# Shaping an antibody against a DUF3572 protein

The target was a DUF3572 domain-containing protein from Alphaproteobacteria.

Target sequence: MRQSKPSAQAETIALNLLEYIASDGDRLAAFLGTTGFAAGDLRAAAGNPEFLAGVMDYAFGNEPLLVDYASSFRITPEELARAHHQLCGGTM

Starting antibody Fv: VH: EVQLQQSGAELVKPGASVKLSCTASGFSEASPDSHWVKQRPEQGLEWIGRILYILDIIKYDPKFQGKATITADTSSNTAYLQLSSLTSEDTAVYYCARDRSLKYWGQGTTLTVSS VL: DIVLTQSQKFMSTSVGDRVSVTCKASQNIRNKLAWYQQKPGQSPKALIYSASTRVSGVPDRFTGSGSGTDFTLTISNVQSEDLAEYFCQQSGPLPLTFGGGTKLEIK

Backbone model:
Amino acid sequence: MRQSKPSAQAETIALNLLEYIASDGDRLAAFLGTTGFAAGDLRAAAGNPEFLAGVMDYAFGNEPLLVDYASSFRITPEELARAHHQLCGGTM
Amino acid sequence: EVQLQQSGAELVKPGASVKLSCTASGFSEASPDSHWVKQRPEQGLEWIGRILYILDIIKYDPKFQGKATITADTSSNTAYLQLSSLTSEDTAVYYCARDRSLKYWGQGTTLTVSS
Amino acid sequence: DIVLTQSQKFMSTSVGDRVSVTCKASQNIRNKLAWYQQKPGQSPKALIYSASTRVSGVPDRFTGSGSGTDFTLTISNVQSEDLAEYFCQQSGPLPLTFGGGTKLEIK
């Protein structure tokens, strides 16, 4: 498969998003409450591309979070949309 | 009630290592993190690094890479800062703090490196 | 790294006055700025986060304003207990960075 480099970048964007969510108690609580994940499972789940796609789905359904994350990490809307597509809907 | 309790003052010799601790209480266990900050009188406040327990992610300011080692014991809600190869430049007050906006601060630990 | 500049190192004022402490960021940080008070011999105490949101228990005479690169902490009706050093801190990208501080003297 020929999309490994974009997939690695997309995974990095999603991992940074997860870190951003987890670094604030209110953001983390909202994430866990919405997704149903247990806090103790997040570390292991972070290695799973399907989980990372779910993190991106959550953020795309939460525009204030997505905008805040993008500005904090200097990520353009285009880069975010591409990462989301590659994780969630890509034909890898 | 949110509290960050740090270990006591240290007097150490150059070349030694020291391990400082910070124990948290009253925080939600869902998002435990710990930041470390160095303060010297004429140098101001310097962020050293952070451990985000839930993801086991540790990040450092590059200036402290190799000098500082941040670890934690989640069962006791305690974060540690180890400083190696101590010099007089490491003489400072060291704070632990929580949240990316550093809303909660410990009382500080004074480290004196004296020859 | 994002540099925060507090151009006034020292300020002197009187009880009842209004004083403004400024902080300029080297690049746009939106509202990701916090303000701290540090009294002699004490640890920093958070006053404001997200540029303008007061921490619970902080008197309303402390007001944060600004966004982007220019931020201000305003202390109205200054009290004698406001004798302290005031720092800004950016809470966006790592590494987190601090302003150099502004020491406020109360006559």
């Amino acid at each position: 498969m020929r999309q490994s480099k974009p997939s690695a970048q997309a995974e990095t964007i999603a991992l940074n998003l997860l870190e951003y969510i987890a670094s604030d108690g209110d953001r983390l609580a909202a994430f866990l409450g919405t997704t149903g994940f247990a806090a103790g499972d997040l570390r292991a789940a972070a290695g799973n591309p399907e989980f990372l796609a779910g993190v991106m789905d959550y953020a795309f359904g939460n525009e204030p979070l997505l905008v805040d994350y993008a500005s904090s990490f200097r990520i353009t809307p285009e880069e975010l949309a591409r990462a989301h597509h590659q994780l969630c809907g890509g034909t890898m | 009630e949110v509290q960050l309790q740090q270990s006591g003052a240290e007097l150490v010799k150059p070349g030694a290592s020291v391990k400082l601790s910070c124990t948290a209480s009253g925080f939600s266990e869902a998002s435990p993190d710990s930041h470390w900050v160095k303060q010297r009188p004429e140098q101001g406040l310097e962020w050293i690094g952070r451990i985000l327990y839930i993801l086991d992610i540790i990040k450092y300011d590059p200036k402290f890479q190799g000098k500082a080692t941040i670890t934690a014991d989640t069962s006791s809600n305690t974060a540690y800062l180890q400083l190696s190869s101590l010099t007089s430049e490491d003489t400072a007050v060291y704070y632990c703090a929580r949240d990316r906006s550093l809303k909660y601060w410990g009382q500080g630990t004074t480290l004196t490196v004296s020859s | 790294d994002i540099v925060l500049t507090q151009s006034q190192k020292f300020m002197s004022t009187s009880v009842g006055d209004r004083v403004s402490v400024t902080c300029k960021a080297s690049q746009n940080i939106r509202n990701k700025l916090a303000w701290y008070q540090q009294k002699p011999g004490q640890s920093p105490k958070a006053l404001i986060y997200s540029a303008s949101t007061r921490v619970s228990g902080v008197p309303d005479r402390f007001t944060g304003s600004g966004s982007g690169t220019d931020f201000t902490l305003t202390i109205s009706n200054v009290q004698s207990e406001d004798l302290a050093e005031y720092f800004c801190q950016q809470s966006g990208p790592l590494p987190l960075t601090f302003g150099g501080g502004t020491k406020l003297e109360i006559k």

Every structure here, and every gain, loss or tie, was computed rather than measured.

## The heavy-chain loops and light-chain position 92

The first mutant combined H:A30→I, H:L55→E and H:D56→Y (H: and L: mark the heavy and light chains, each numbered sequentially; target residues have no prefix). H:A30 grazed L28, H:L55 rested against L18, E19, A22 and L42, and H:D56 formed a salt bridge with R43. The predicted call: far worse. The model could not place the antibody reliably. Plausibly, glutamate suited neither the leucines nor the negative E19, while tyrosine gave up the salt bridge.

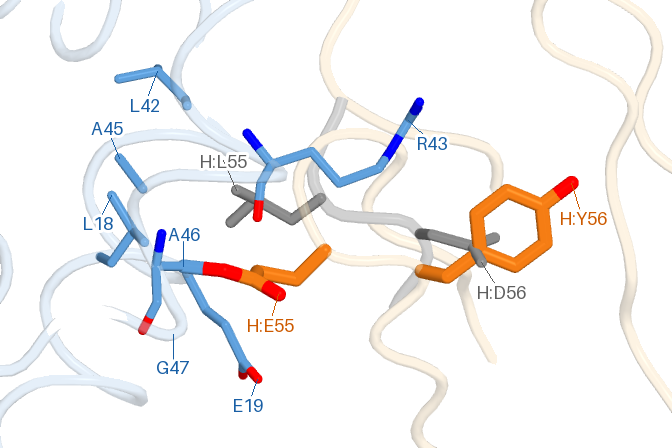
H:L55→E and H:D56→Y near L18, E19, L42 and R43, with old side chains gray, new ones orange and target residues blue. Dashes in these pictures mark polar contacts in a single prediction; some don't hold up in repeat predictions, and the text doesn't count them.

Next came H:S31→L, H:D99→T and L:I29→M. H:D99 sat near the like-charged D24, and the other two had no consistent partner. Predicted affinity went down. No dependable structure emerged to explain why removing an apparent repulsion, in this company, did not help.

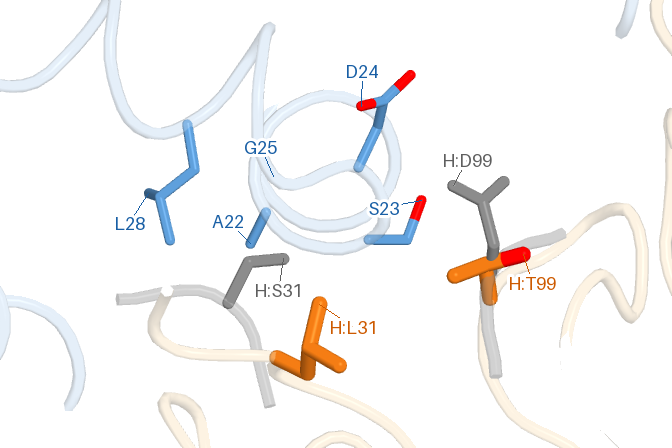
H:S31→L and H:D99→T near S23, D24 and G25.

H:S31→D and L:G92→F changed two residues that made no lasting contact. The pair was predicted to enhance binding and became the current lead. H:D31 still had no partner, but L:F92, in CDR-L3, lay against Y20, S72 and F73. L:K32 also gained a hydrogen bond to Y20, and L:R30 one to the S71 backbone. Covering an aromatic patch that glycine could not reach was the likely benefit, though neither replacement was tested alone.

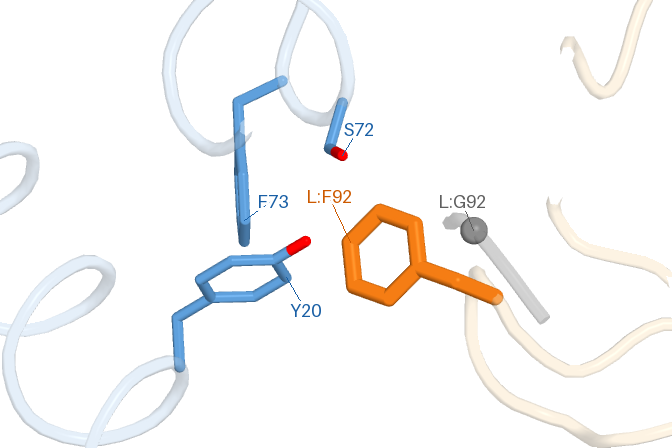
L:G92→F with Y20, S72 and F73.

H:A30→T altered a CDR-H1 alanine that now leaned on A29. Here the replacement kept predicted binding about steady, and the current lead stayed. Threonine touched the same residue, apparently adding little.

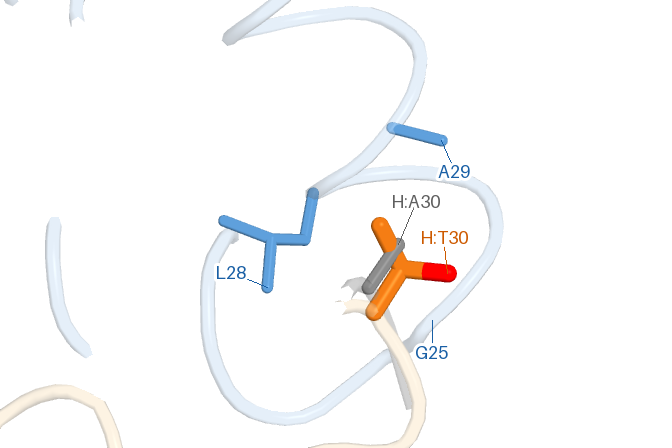
H:A30→T with G25, L28 and A29.

## CDR-H2 and the surface around E19

H:L55→R swapped out the leucine nestled among L18, E19, A22 and L42. The computed call: worse. Arginine left those partners for L15, and neighboring H:I54 lost L28 and A39. Despite the nearby E19, this largely nonpolar site seemed to prefer leucine to a long, charged side chain.

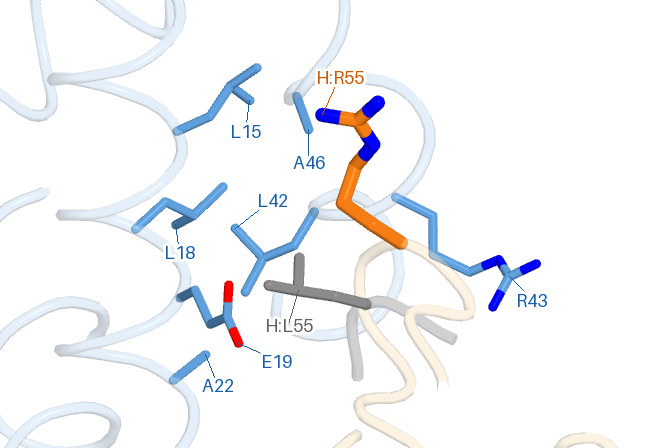
H:L55→R with L15, L18, E19, A22 and L42.

Another mutant joined H:D33→G, H:L52→F and L:F92→Y. H:D33 skimmed S23, H:L52 touched A22, and L:F92 covered Y20, S72 and F73. Predicted affinity fell sharply, and the model found no convincing arrangement. A ring at H:52 may have crowded A22, or glycine may have loosened CDR-H1.

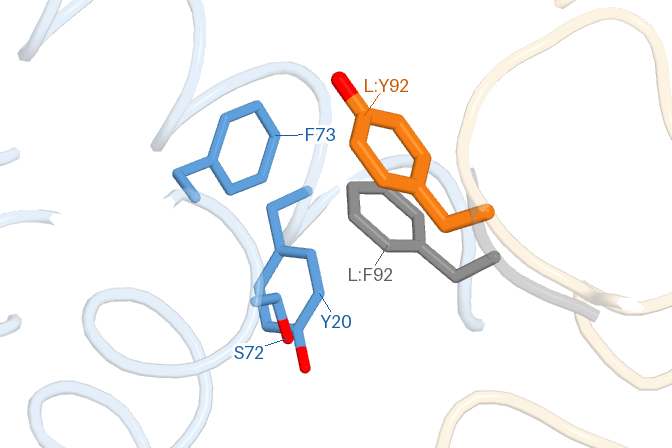
L:F92→Y with Y20, S72 and F73.

H:I54→V and H:R100→K were then combined with L:F92→Y at the aromatic patch. H:I54 lay against L28, A39 and L42, and H:R100, in CDR-H3, against D24. The set was predicted to do little to binding and was not kept. Valine and tyrosine held the same partners as before. Lysine formed a salt bridge with D24 but sat near the positive R27, effects that may have offset each other.

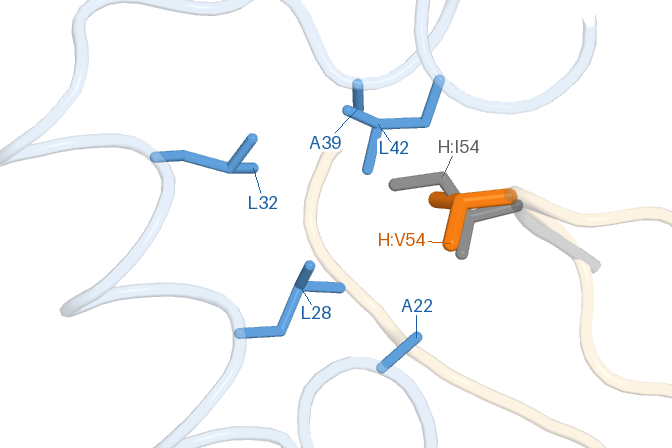
H:I54→V with L28, A39 and L42.

H:D33→T replaced the aspartate that only brushed S23. Here modelled binding held roughly steady. Threonine was just as peripheral, suggesting that the charge mattered little. Elsewhere, L:R30 traded its hydrogen bond to the S71 backbone for a salt bridge with D68.

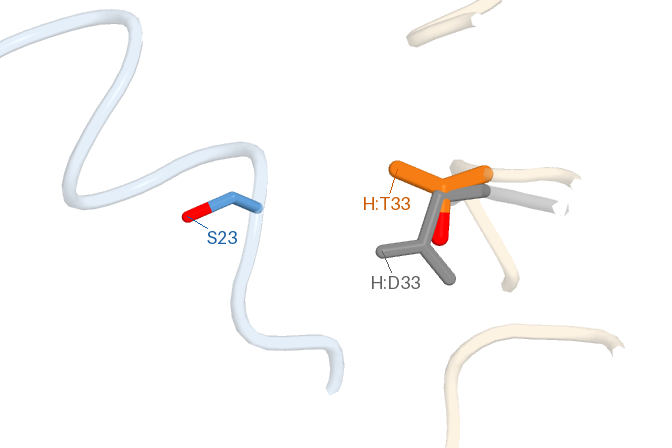
H:D33→T beside S23.

H:L55→P and H:K59→R changed the leucine by L18, E19, A22 and L42, along with a lysine paired with E19. The predicted call: worse. Arginine preserved the salt bridge, but proline retained only L18, and H:I54 lost L28. That pointed to proline's short reach and constrained backbone as the likelier cause.

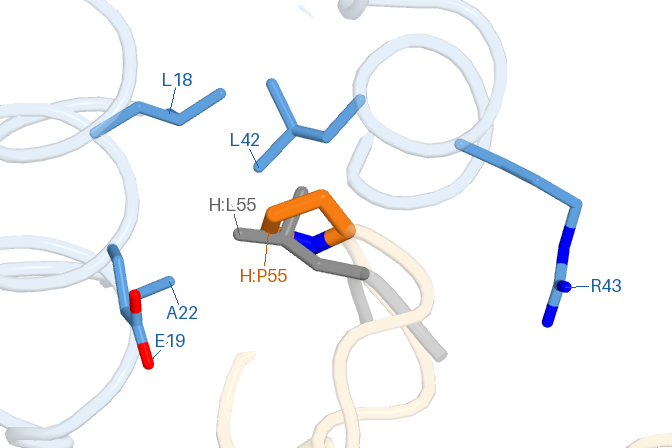
H:L55→P with L18, E19, A22 and L42.

H:L52→F, H:I54→V and L:F92→L resized side chains facing A22, the L28–A39–L42 cluster and the aromatic patch, respectively. Predicted affinity dropped steeply. With no trustworthy complex to inspect, the cause stayed open, although phenylalanine at H:52 had again accompanied a large loss.

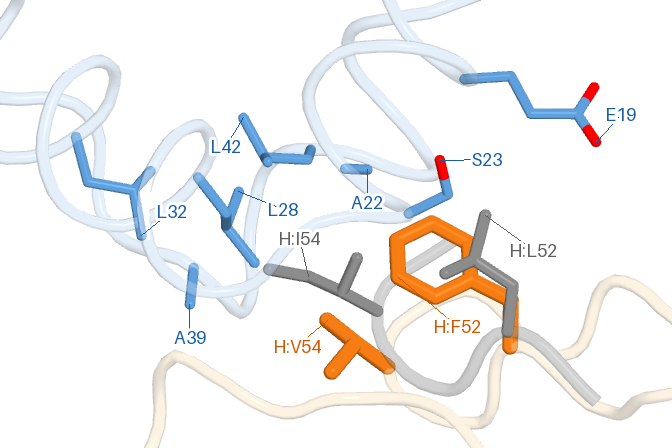
H:I54→V and H:L52→F with E19, A22, L28 and L42.

H:L52→R was paired with H:D99→E. The leucine rested on A22, while the aspartate just reached G25. The pair was predicted to reduce binding greatly, and its placement was uncertain. Arginine might seem a natural partner for nearby E19, but perhaps there was no room for it.

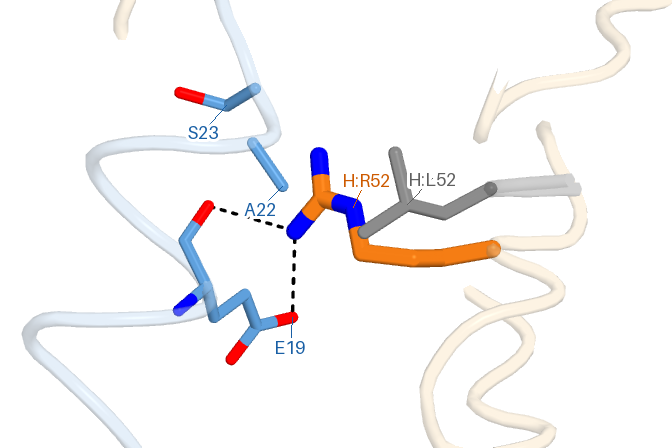
H:L52→R with E19, A22 and S23.

## The aromatic patch and the loops around it

L:F92→P removed the aromatic ring lying on Y20, S72 and F73. Here predicted binding stayed about level, so the current lead kept phenylalanine. Proline lost S72 but still touched Y20 and F73. Nonpolar contact with those rings seemed to matter more than having an aromatic side chain.

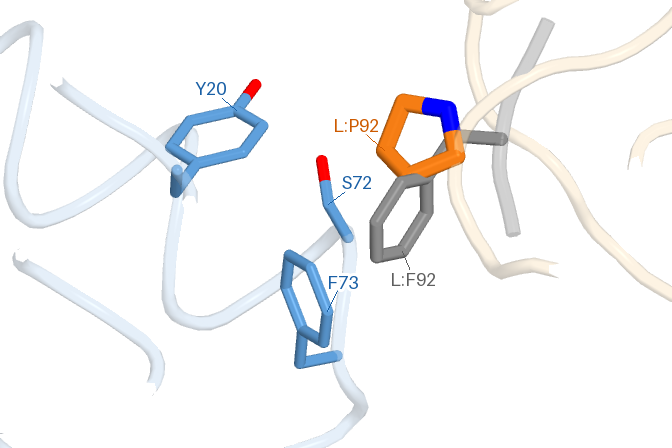
L:F92→P with Y20, S72 and F73.

H:D33→Y, H:L55→F and L:R30→K came together. H:D33 grazed S23, H:L55 occupied its site by L18 and L42, and L:R30 hydrogen-bonded to the S71 backbone. The computed call: far worse. The model settled on no reliable binding mode. Either new ring could have been too bulky, but the effects could not be separated.

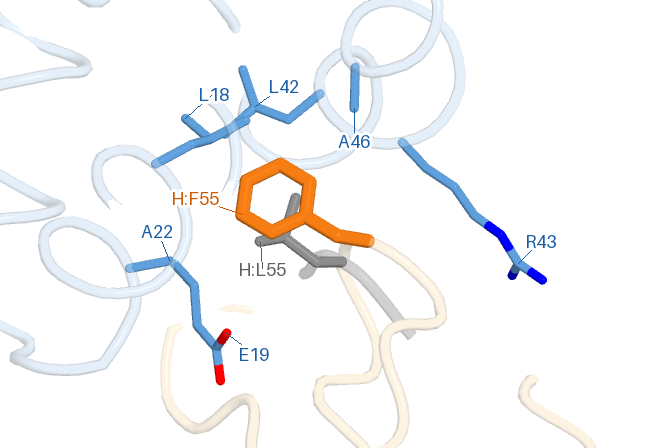
H:L55→F with L18, E19, A22 and L42.

H:L52→Y and H:D99→T revisited the leucine on A22 and the aspartate at the edge of G25. Predicted affinity went far down, without a credible structure. Every larger residue tried at H:52 had now come with a heavy loss, suggesting a size limit, although each had other replacements alongside it.

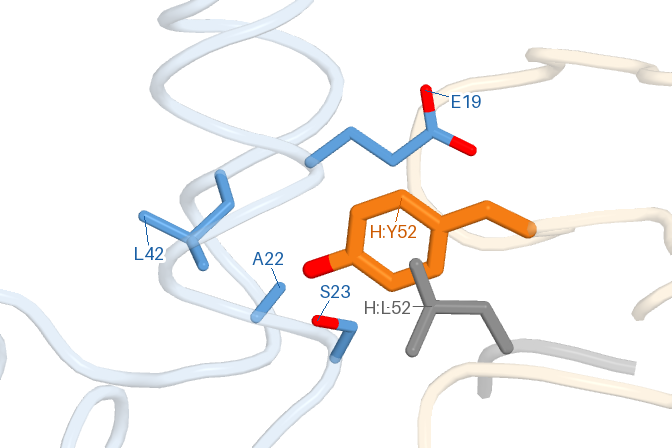
H:L52→Y with E19, A22, S23 and L42.

H:P32→D and L:F92→Y changed a proline touching S23 and G25 and the phenylalanine on the aromatic patch. They were predicted to leave binding much as it was. Aspartate made no lasting contact, while tyrosine kept Y20 and F73. New hydrogen bonds from H:R100 to the backbone of A22 and S23 may have compensated.

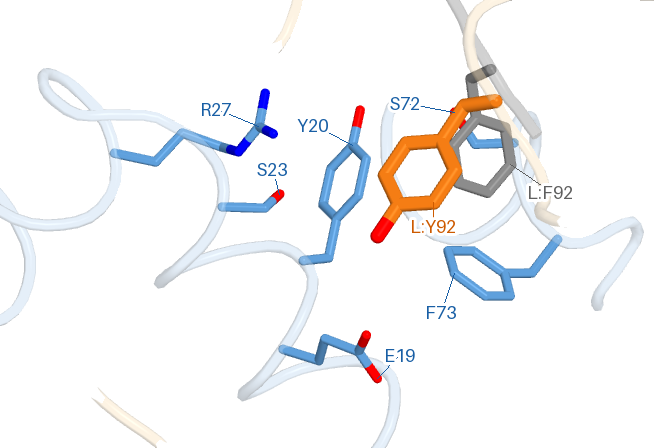
L:F92→Y with Y20, S23, S72 and F73.

## Around L28, D24 and S71

H:I54→V, on its own, shortened the isoleucine against L28, A39 and L42. Here the replacement raised predicted binding, and this mutant became the current lead. Valine kept L28 and L42 but released A39, while H:L52 regained contact with E19. The smaller side chain may have let the loop seat better, a benefit presumably masked by its companions in earlier mutants.

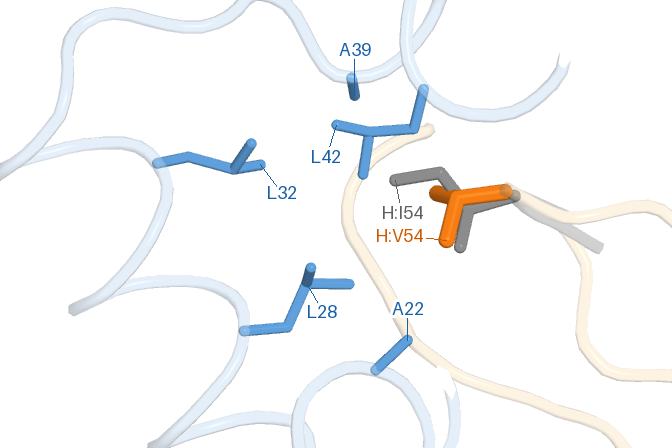
H:I54→V with A22, L28, A39 and L42.

H:A30→I was combined with H:R100→A. In the current lead, H:A30 lightly touched L28, L32 and A39. H:R100 formed a salt bridge with D24, sat near R27 and shared a backbone hydrogen bond with S23. The predicted call: no real difference, so neither was kept. Isoleucine found no consistent partner, and alanine preserved the backbone bond. Losing the attraction to D24 may have been balanced by relief from R27.

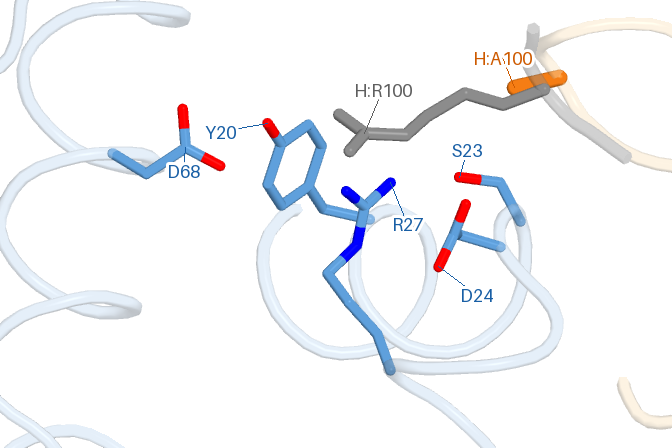
H:R100→A with Y20, S23, D24 and R27.

H:A30→T, H:L52→V and L:R30→N spanned three loops. H:A30 skimmed the L28 region, H:L52 touched E19, A22 and S23, and L:R30 hydrogen-bonded to S71 and S72. Predicted affinity went up, making this the current lead. Threonine settled against L28 and A29, valine kept only A22, and asparagine scarcely reached the serines. A closer fit of the heavy-chain loops was possible, but the contacts did not clearly explain the gain, and H:A30→T alone had been neutral earlier.

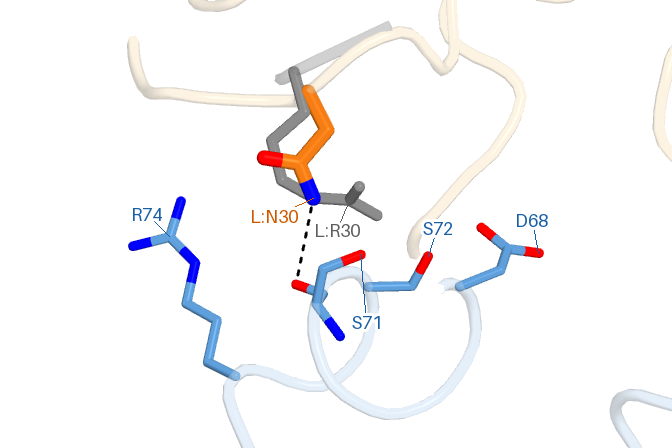
L:R30→N with D68, S71, S72 and R74.

## The whole interface

That mutant was the best overall and was predicted to bind far better than the starting antibody. It carried H:A30→T, H:S31→D, H:L52→V, H:I54→V, L:R30→N and L:G92→F.

Final design: VH: EVQLQQSGAELVKPGASVKLSCTASGFSETDPDSHWVKQRPEQGLEWIGRIVYVLDIIKYDPKFQGKATITADTSSNTAYLQLSSLTSEDTAVYYCARDRSLKYWGQGTTLTVSS VL: DIVLTQSQKFMSTSVGDRVSVTCKASQNINNKLAWYQQKPGQSPKALIYSASTRVSGVPDRFTGSGSGTDFTLTISNVQSEDLAEYFCQQSFPLPLTFGGGTKLEIK

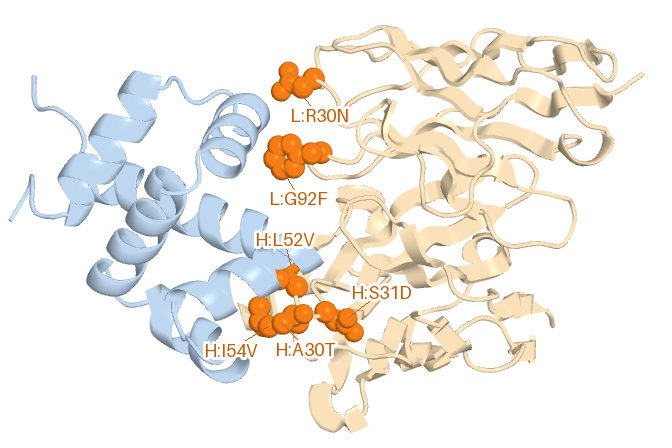
The whole final complex, with the target pale blue, the antibody pale orange and side chains that differ from the start as orange spheres.

The predictions favored modestly sized aliphatic side chains in CDR-H2: leucine at H:55 against L18, A22 and L42, valine at H:54 against L28 and L42, and valine or leucine at H:52 over A22. Complementary charges surrounded that core, with H:R50 and H:K59 meeting E19, and H:D56 meeting R43.

On the light chain, they favored covering Y20 and F73 from L:92, where phenylalanine and proline served about equally, while L:K32 paired with D68. H:100, facing the opposing charges of D24 and R27, seemed more forgiving.

The clearest thing to avoid was giving up H:L55, since every mutant with a charged residue, proline or phenylalanine there was predicted to bind less well. The predictions also argued against aromatic residues or arginine at H:52, though only through combined replacements.